The target here was TsaE from Coprothermobacter, a bacterial protein that helps make a modified base in tRNA. The binder was a nanobody, a small single-domain antibody that reaches its target mostly through three loops, CDR1, CDR2 and CDR3. The structures were computed, and so was every change in binding described below: these are predictions, not measurements.

Target sequence: MIKACTPEETVEAGSTFATNLKKGDLVLLFGVLGAGKTTFIRGVARHLAPGAKVSSPSFNLLKIYNMPDGGHLYHLDFYRVSSIKELWDIRLEEFLEDGLVVVEWPGRFPDLLSLSHWKVIFKVLEDDCRCITFTKYS

Starting design: QVQLVETGGGLVQAGGSLRLSCATSGFTVSKHIVGWYRQAPGKERELVASIFSSGRTNYADSVKGRFTISRDNAKNTISLEMNSLKPDDTAVYYCNIGFIPPSSSGNWGQGTQVTVSS

Residues are numbered sequentially along each chain. In the starting model, the binder sat against a target strand (Ile2, Lys3, Ala4), the neighboring helix (Glu9, Glu12, Ala13, Thr16, Phe17) and the nearby Asn20, Trp118 and Phe134. From CDR1, Ile33 packed against Ile2, Glu12, Ala13 and Thr16. From CDR2, Phe52 lay over Ile2, Glu9 and Glu12, Ser53 hydrogen-bonded to Glu12, and Arg56 formed a salt bridge with Glu9. From CDR3, Ile97 touched Thr16, Phe99 filled a greasy patch around Ile2, Phe17 and Phe134, and Pro101 rested on Trp118. This design was the first lead.

### Variant 1: I33H with P101N

The interface carrying I33H in CDR1 and P101N in CDR3 was predicted to be much worse than that of the current lead, which stayed in place. Ile33 had packed on the target's Ile2, Glu12, Ala13 and Thr16, with its backbone hydrogen-bonded to Thr16, while Pro101 had packed on Trp118. The variant's model was too uncertain to show what replaced those contacts. Both substitutions put a polar side chain where a nonpolar one had been, which may be the problem, but the pair can't be split into separate effects.

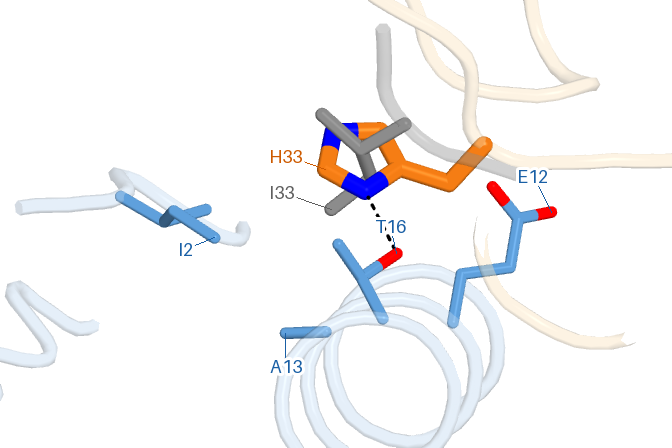
Close-up of I33H, with the old side chain in gray, the new one in orange and the target's Ile2, Glu12, Ala13 and Thr16 in blue. These views use one predicted model apiece and draw its polar contacts as dashes; the description keeps to bonds found in a majority of the models.

### Variant 2: F52H

Now, when it came to F52H in CDR2, predicted binding to the target got much worse, and the lead was kept. Phe52 had packed on Ile2 and alongside Glu9 and Glu12 of the target. Histidine is also aromatic, but it is smaller and more polar, so it probably made a poorer partner for Ile2. No reliable placement came out for the new side chain, so its own contacts remain unknown.

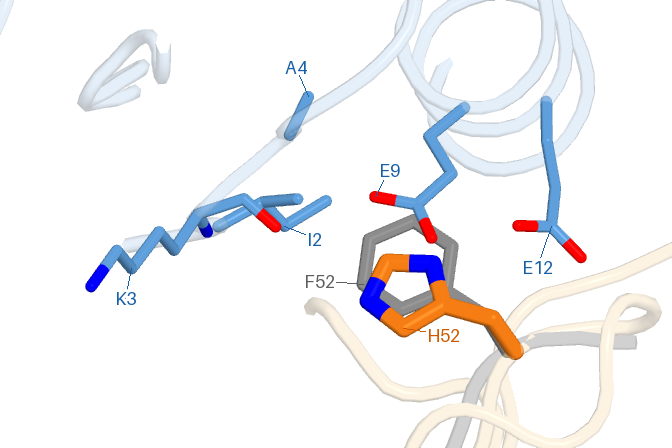
Close-up of F52H beside the target's Ile2, Lys3, Ala4, Glu9 and Glu12.

### Variant 3: V34T with F52W

With V34T in CDR1 and F52W in CDR2 introduced together, the predicted verdict for binding was a large impairment, and the lead did not change. Val34 had made no steady contact with the target, whereas Phe52 had the packing already described. Tryptophan keeps the aromatic, greasy character but is bulkier, and the space may not have accommodated it. That is tentative: the model was unsettled, and V34T could have contributed.

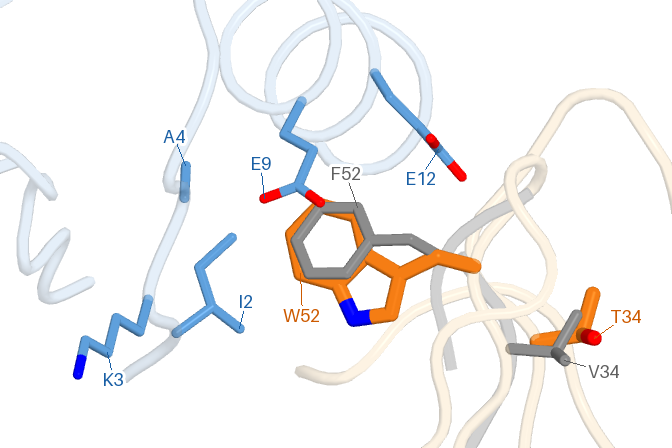
Close-up of F52W and V34T, with the target's Ile2, Lys3, Ala4, Glu9 and Glu12.

### Variant 4: K31Y

In terms of predicted binding, K31Y in CDR1 was a step backward from the current lead, which carried on unchanged. Lys31 sat at the edge of the interface, with only a marginal contact to the target's Glu12. Swapping it for tyrosine removed a positive charge near that negative residue, which may account for some of the loss. The variant's pose could not be trusted enough to say what the tyrosine did instead.

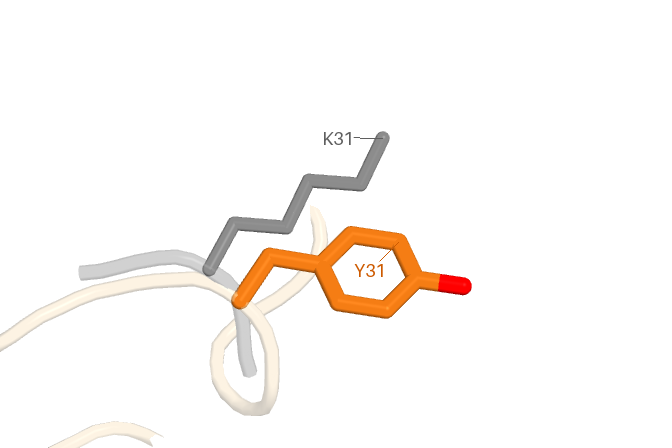
Close-up of K31Y laid onto the earlier design's pose, where no target residue is close enough to be drawn.

### Variant 5: F99M

The predicted effect of F99M, in CDR3, was positive, and the variant became the current lead. Phe99 had packed on the target's Ile2, Thr16, Phe17 and Phe134, with a backbone hydrogen bond to Asn20. Met99 kept all of that and added contacts with Ala13 and Phe40. Methionine is nonpolar like phenylalanine, but slimmer and more flexible, which may have let it fit this patch more fully.

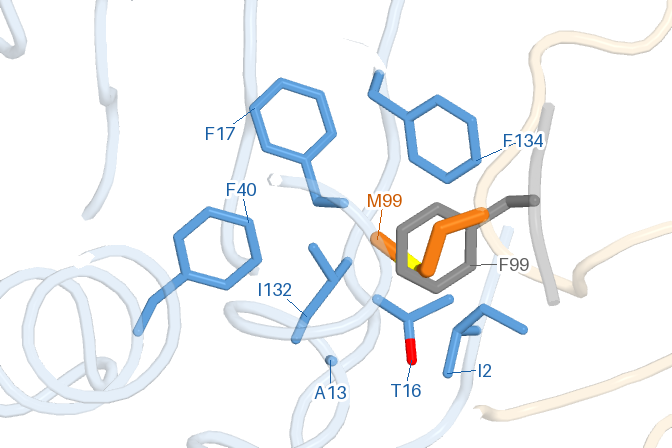
Close-up of F99M among the target's Ile2, Ala13, Thr16, Phe17, Phe40, Ile132 and Phe134.

### Variant 6: I97P with G98H

The complex between the target and the variant with I97P and G98H, neighbors in CDR3, was predicted to bind much less tightly than the current lead, so the F99M design was retained. Ile97 had packed on the target's Thr16, and Gly98 had come only marginally near Ile2, Thr16 and Phe134. Proline restricts the backbone and histidine adds bulk where there was none, so the loop may have been unable to keep its shape. The model gave no dependable new contacts, and the two effects can't be separated.

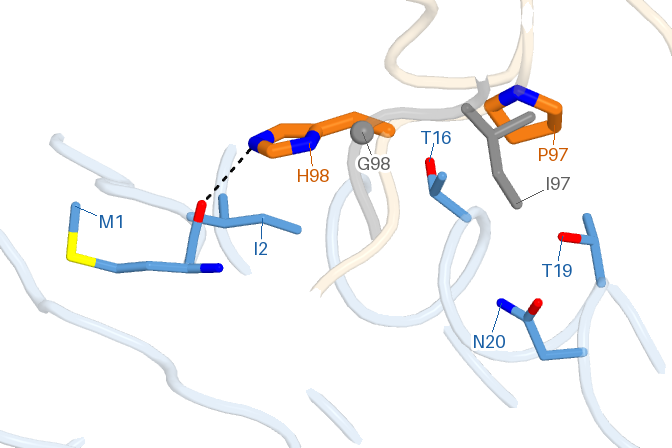
Close-up of G98H and I97P near the target's Met1, Ile2, Thr16, Thr19 and Asn20.

### Variant 7: I97T

The interface with I97T, in CDR3, was likely better than that of the current lead, and the substitution was carried forward. Thr97 still packed on the target's Thr16, as Ile97 had. Elsewhere, the binder's His32 gained a hydrogen bond to Thr16, while Asn58 lost one to the backbone of Lys3. With one bond gained and one lost, the contacts don't clearly explain the improvement, though a smaller, more polar side chain plausibly suited the spot beside Thr16.

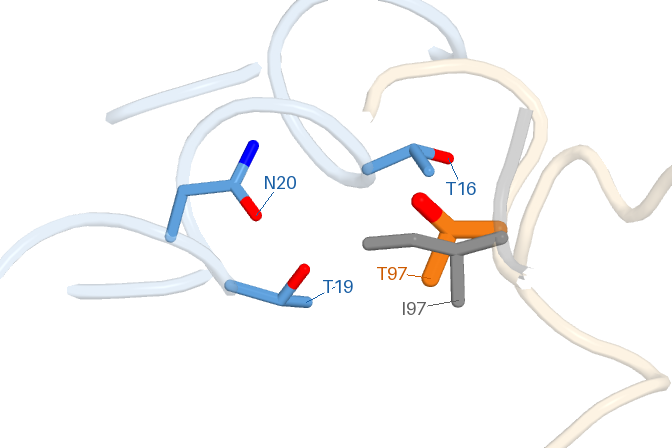
Close-up of I97T with the target's Thr16, Thr19 and Asn20.

### Variant 8: M99L

Now, when it came to M99L in CDR3, predicted binding got worse, and methionine stayed in the lead. Leu99 still packed on the target's Ile2, Ala13, Thr16, Phe17 and Phe134. Missing were the contact with Phe40 and the backbone hydrogen bond to Asn20. Leucine is just as greasy but shorter, so its reach may have been the shortfall.

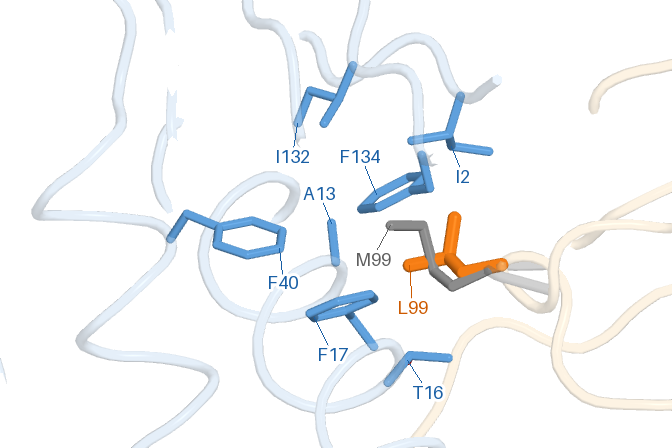
Close-up of M99L with the target's Ile2, Ala13, Thr16, Phe17, Phe40, Ile132 and Phe134.

### Variant 9: G98V

With G98V introduced in CDR3, the predicted verdict was a large impairment, and the lead held. Val98 did gain packing on the target's Ile2, where Gly98 had only brushed the surface. The cost fell on its neighbors: Thr97 lost its packing on Thr16, Met99 its backbone hydrogen bond to Asn20, and His32 its hydrogen bond to Thr16. The added side chain probably pushed the loop out of a good arrangement.

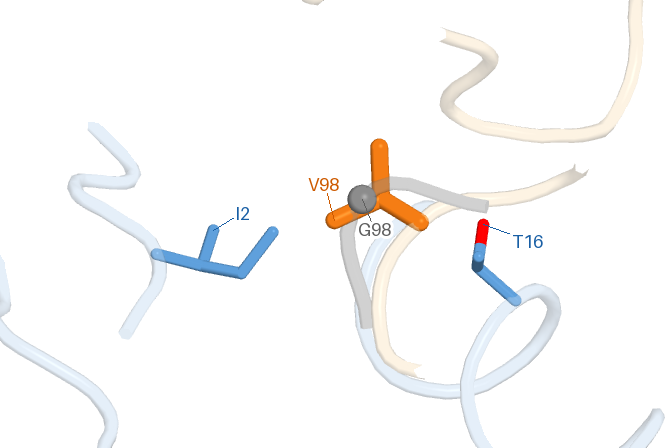
Close-up of G98V with the target's Ile2 and Thr16.

### Variant 10: H32Y

In terms of predicted binding, H32Y in CDR1 was a step backward from the current lead, which remained as it was. His32 had packed on the target's Ser15 and Thr16 and hydrogen-bonded to Thr16. Tyr32 reached further, adding Thr19 and His47 and bonding to His47 instead. Lys31 and Ser54 also gained hydrogen bonds, to Arg46 and Glu9. Met99, however, lost its backbone hydrogen bond to Asn20 and its contact with Phe40, which may have outweighed the gains.

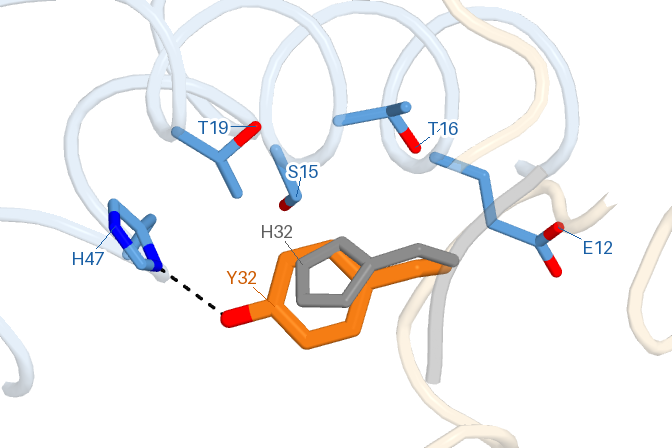
Close-up of H32Y with the target's Glu12, Ser15, Thr16, Thr19 and His47.

### Variant 11: S53W with R56F

The predicted effect of S53W and R56F, both in CDR2, was strongly negative, and neither was kept. Ser53 had hydrogen-bonded to the target's Glu12 through both backbone and side chain. Arg56 had formed a salt bridge with Glu9, packed on Cys5 and hydrogen-bonded to the backbone of Lys3. Neither replacement can form a salt bridge with a glutamate, a likely part of the loss. The new arrangement was not predicted clearly, and the blame can't be divided.

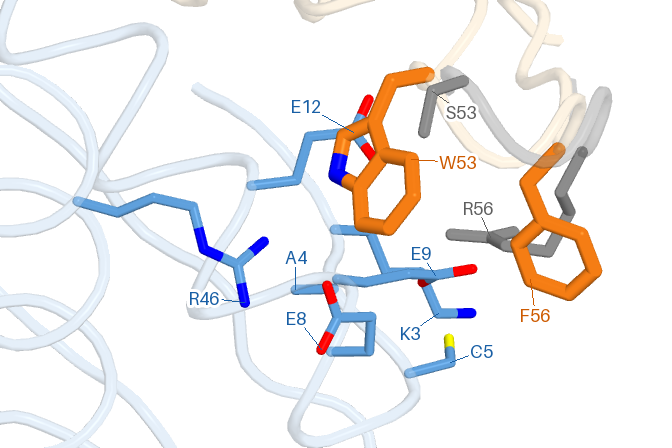
Close-up of R56F and S53W laid onto the earlier design's pose, with the target's Lys3, Ala4, Cys5, Glu8, Glu9, Glu12 and Arg46.

### Variant 12: F52V

The complex with F52V, in CDR2, was predicted to bind much less tightly than the current lead, which was left unaltered. Phe52 still had its packing on the target's Ile2, Glu9 and Glu12. Valine is nonpolar too, but much smaller and without a ring, so it probably covered less of that surface. Its actual position was left unresolved.

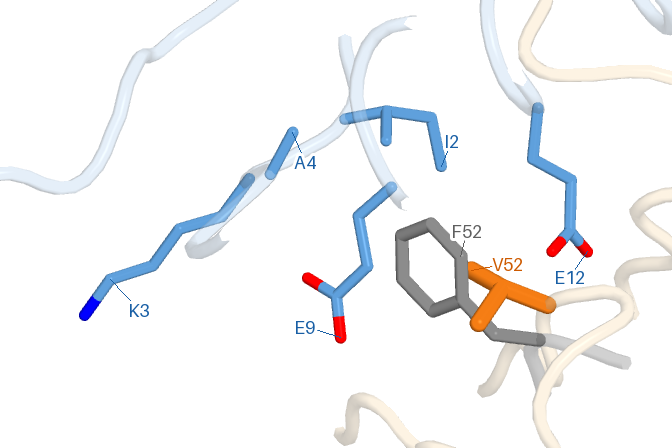
Close-up of F52V laid onto the earlier design's pose, with the target's Ile2, Lys3, Ala4, Glu9 and Glu12.

### Variant 13: M99Y

The interface with M99Y, in CDR3, was likely much worse than that of the current lead, so Met99 stayed. Tyr99 kept its packing on the target's Ile2, Phe17 and Phe134 but lost Ala13, Thr16 and Phe40, along with the backbone hydrogen bond to Asn20. His32 also lost its bond to Thr16. A rigid ring carrying a polar hydroxyl seems a poor match for this mostly greasy patch.

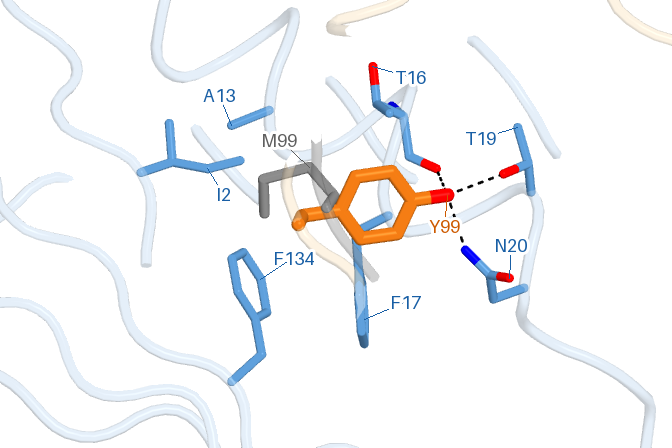
Close-up of M99Y with the target's Ile2, Ala13, Thr16, Phe17, Thr19, Asn20 and Phe134.

### Variant 14: H32Y with I100T

Now, when it came to H32Y in CDR1 combined with I100T in CDR3, predicted binding got better, and both substitutions entered the current lead. Tyr32 again packed on the target's Ser15, Thr16, Thr19 and His47, with a hydrogen bond to His47. Residue 100 was peripheral: Ile100 had grazed Asn20 and Phe134, and Thr100 grazed only Asn20. Met99 lost Phe40 here too, but kept its backbone bond to Asn20, unlike with H32Y alone. That may be what made the difference, though I100T was never tested by itself.

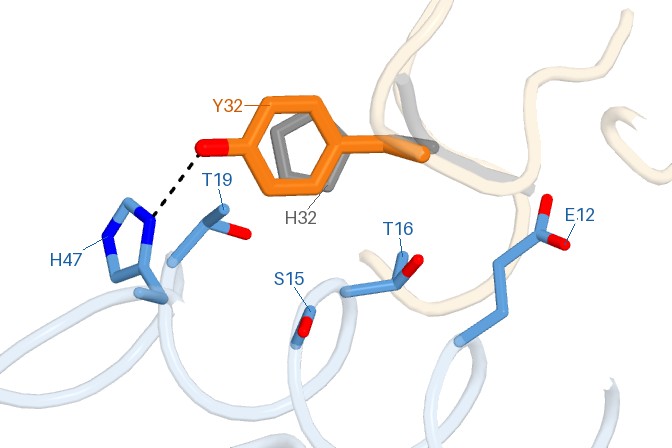
Close-up of H32Y with the target's Glu12, Ser15, Thr16, Thr19 and His47.

### Variant 15: R56H

With R56H introduced in CDR2, the predicted verdict was a large impairment, and Arg56 was kept. His56 retained a hydrogen bond to the target's Glu9, but the salt bridge, the packing on Cys5 and the bond to the backbone of Lys3 were gone. The whole pose shifted: Tyr37 and Gly98 gained hydrogen bonds to Met1, while Met99 lost its bond to Asn20 and Pro101 its packing on Phe134. Histidine is shorter and less reliably charged, so it probably anchored this edge less firmly.

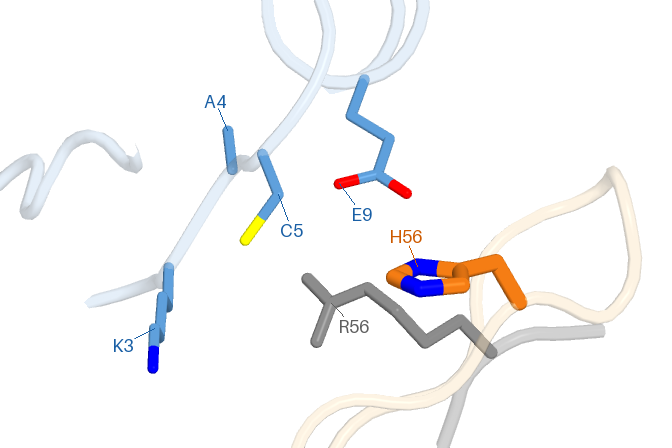
Close-up of R56H with the target's Lys3, Ala4, Cys5 and Glu9.

### The final design

The best design overall was the one from variant 14, which combined F99M, I97T, H32Y and I100T. It was predicted to bind far better than the starting design, with a confidently modelled interface.

Final design: QVQLVETGGGLVQAGGSLRLSCATSGFTVSKYIVGWYRQAPGKERELVASIFSSGRTNYADSVKGRFTISRDNAKNTISLEMNSLKPDDTAVYYCNTGMTPPSSSGNWGQGTQVTVSS

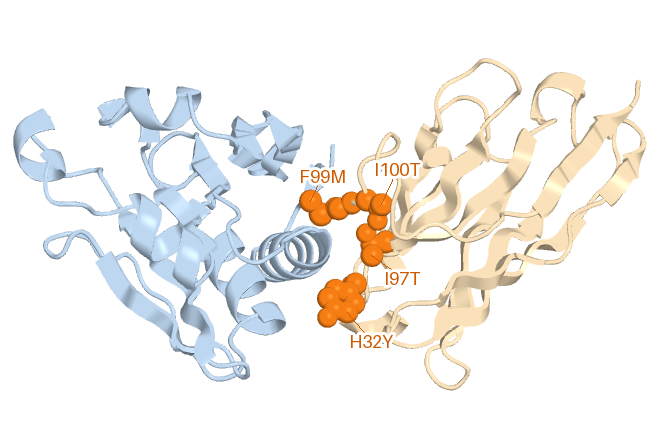
The whole final complex, with the target in pale blue, the binder in pale orange and the side chains that differ from the start as orange spheres.

### What this target wants from a binder

The predictions favor a greasy center held by polar contacts at its edges. At position 52, they favor phenylalanine: histidine and valine each cost a great deal, and tryptophan fared no better, though it came with V34T. At 99, they favor a long, flexible, nonpolar side chain. Methionine beat phenylalanine, leucine fell short, and tyrosine did much worse.

At 56, arginine looks important for pairing with the target's Glu9. Histidine alone was a large loss, and so was phenylalanine alongside S53W. Ser53, with its bonds to Glu12, is worth keeping, though it was never tested alone. The same caution applies to Ile33 and Pro101, whose nonpolar contacts were only disturbed together.

In CDR3, the predictions favor a small threonine at 97 and glycine at 98, where even a modest side chain upset the neighbors. In CDR1, they favor lysine over tyrosine at 31. Tyrosine at 32 can reach the target's His47, but it helped only alongside I100T. The broader lesson is to avoid polar swaps in the greasy center, loss of charge opposite Glu9, and new contacts that cost the loop its existing ones.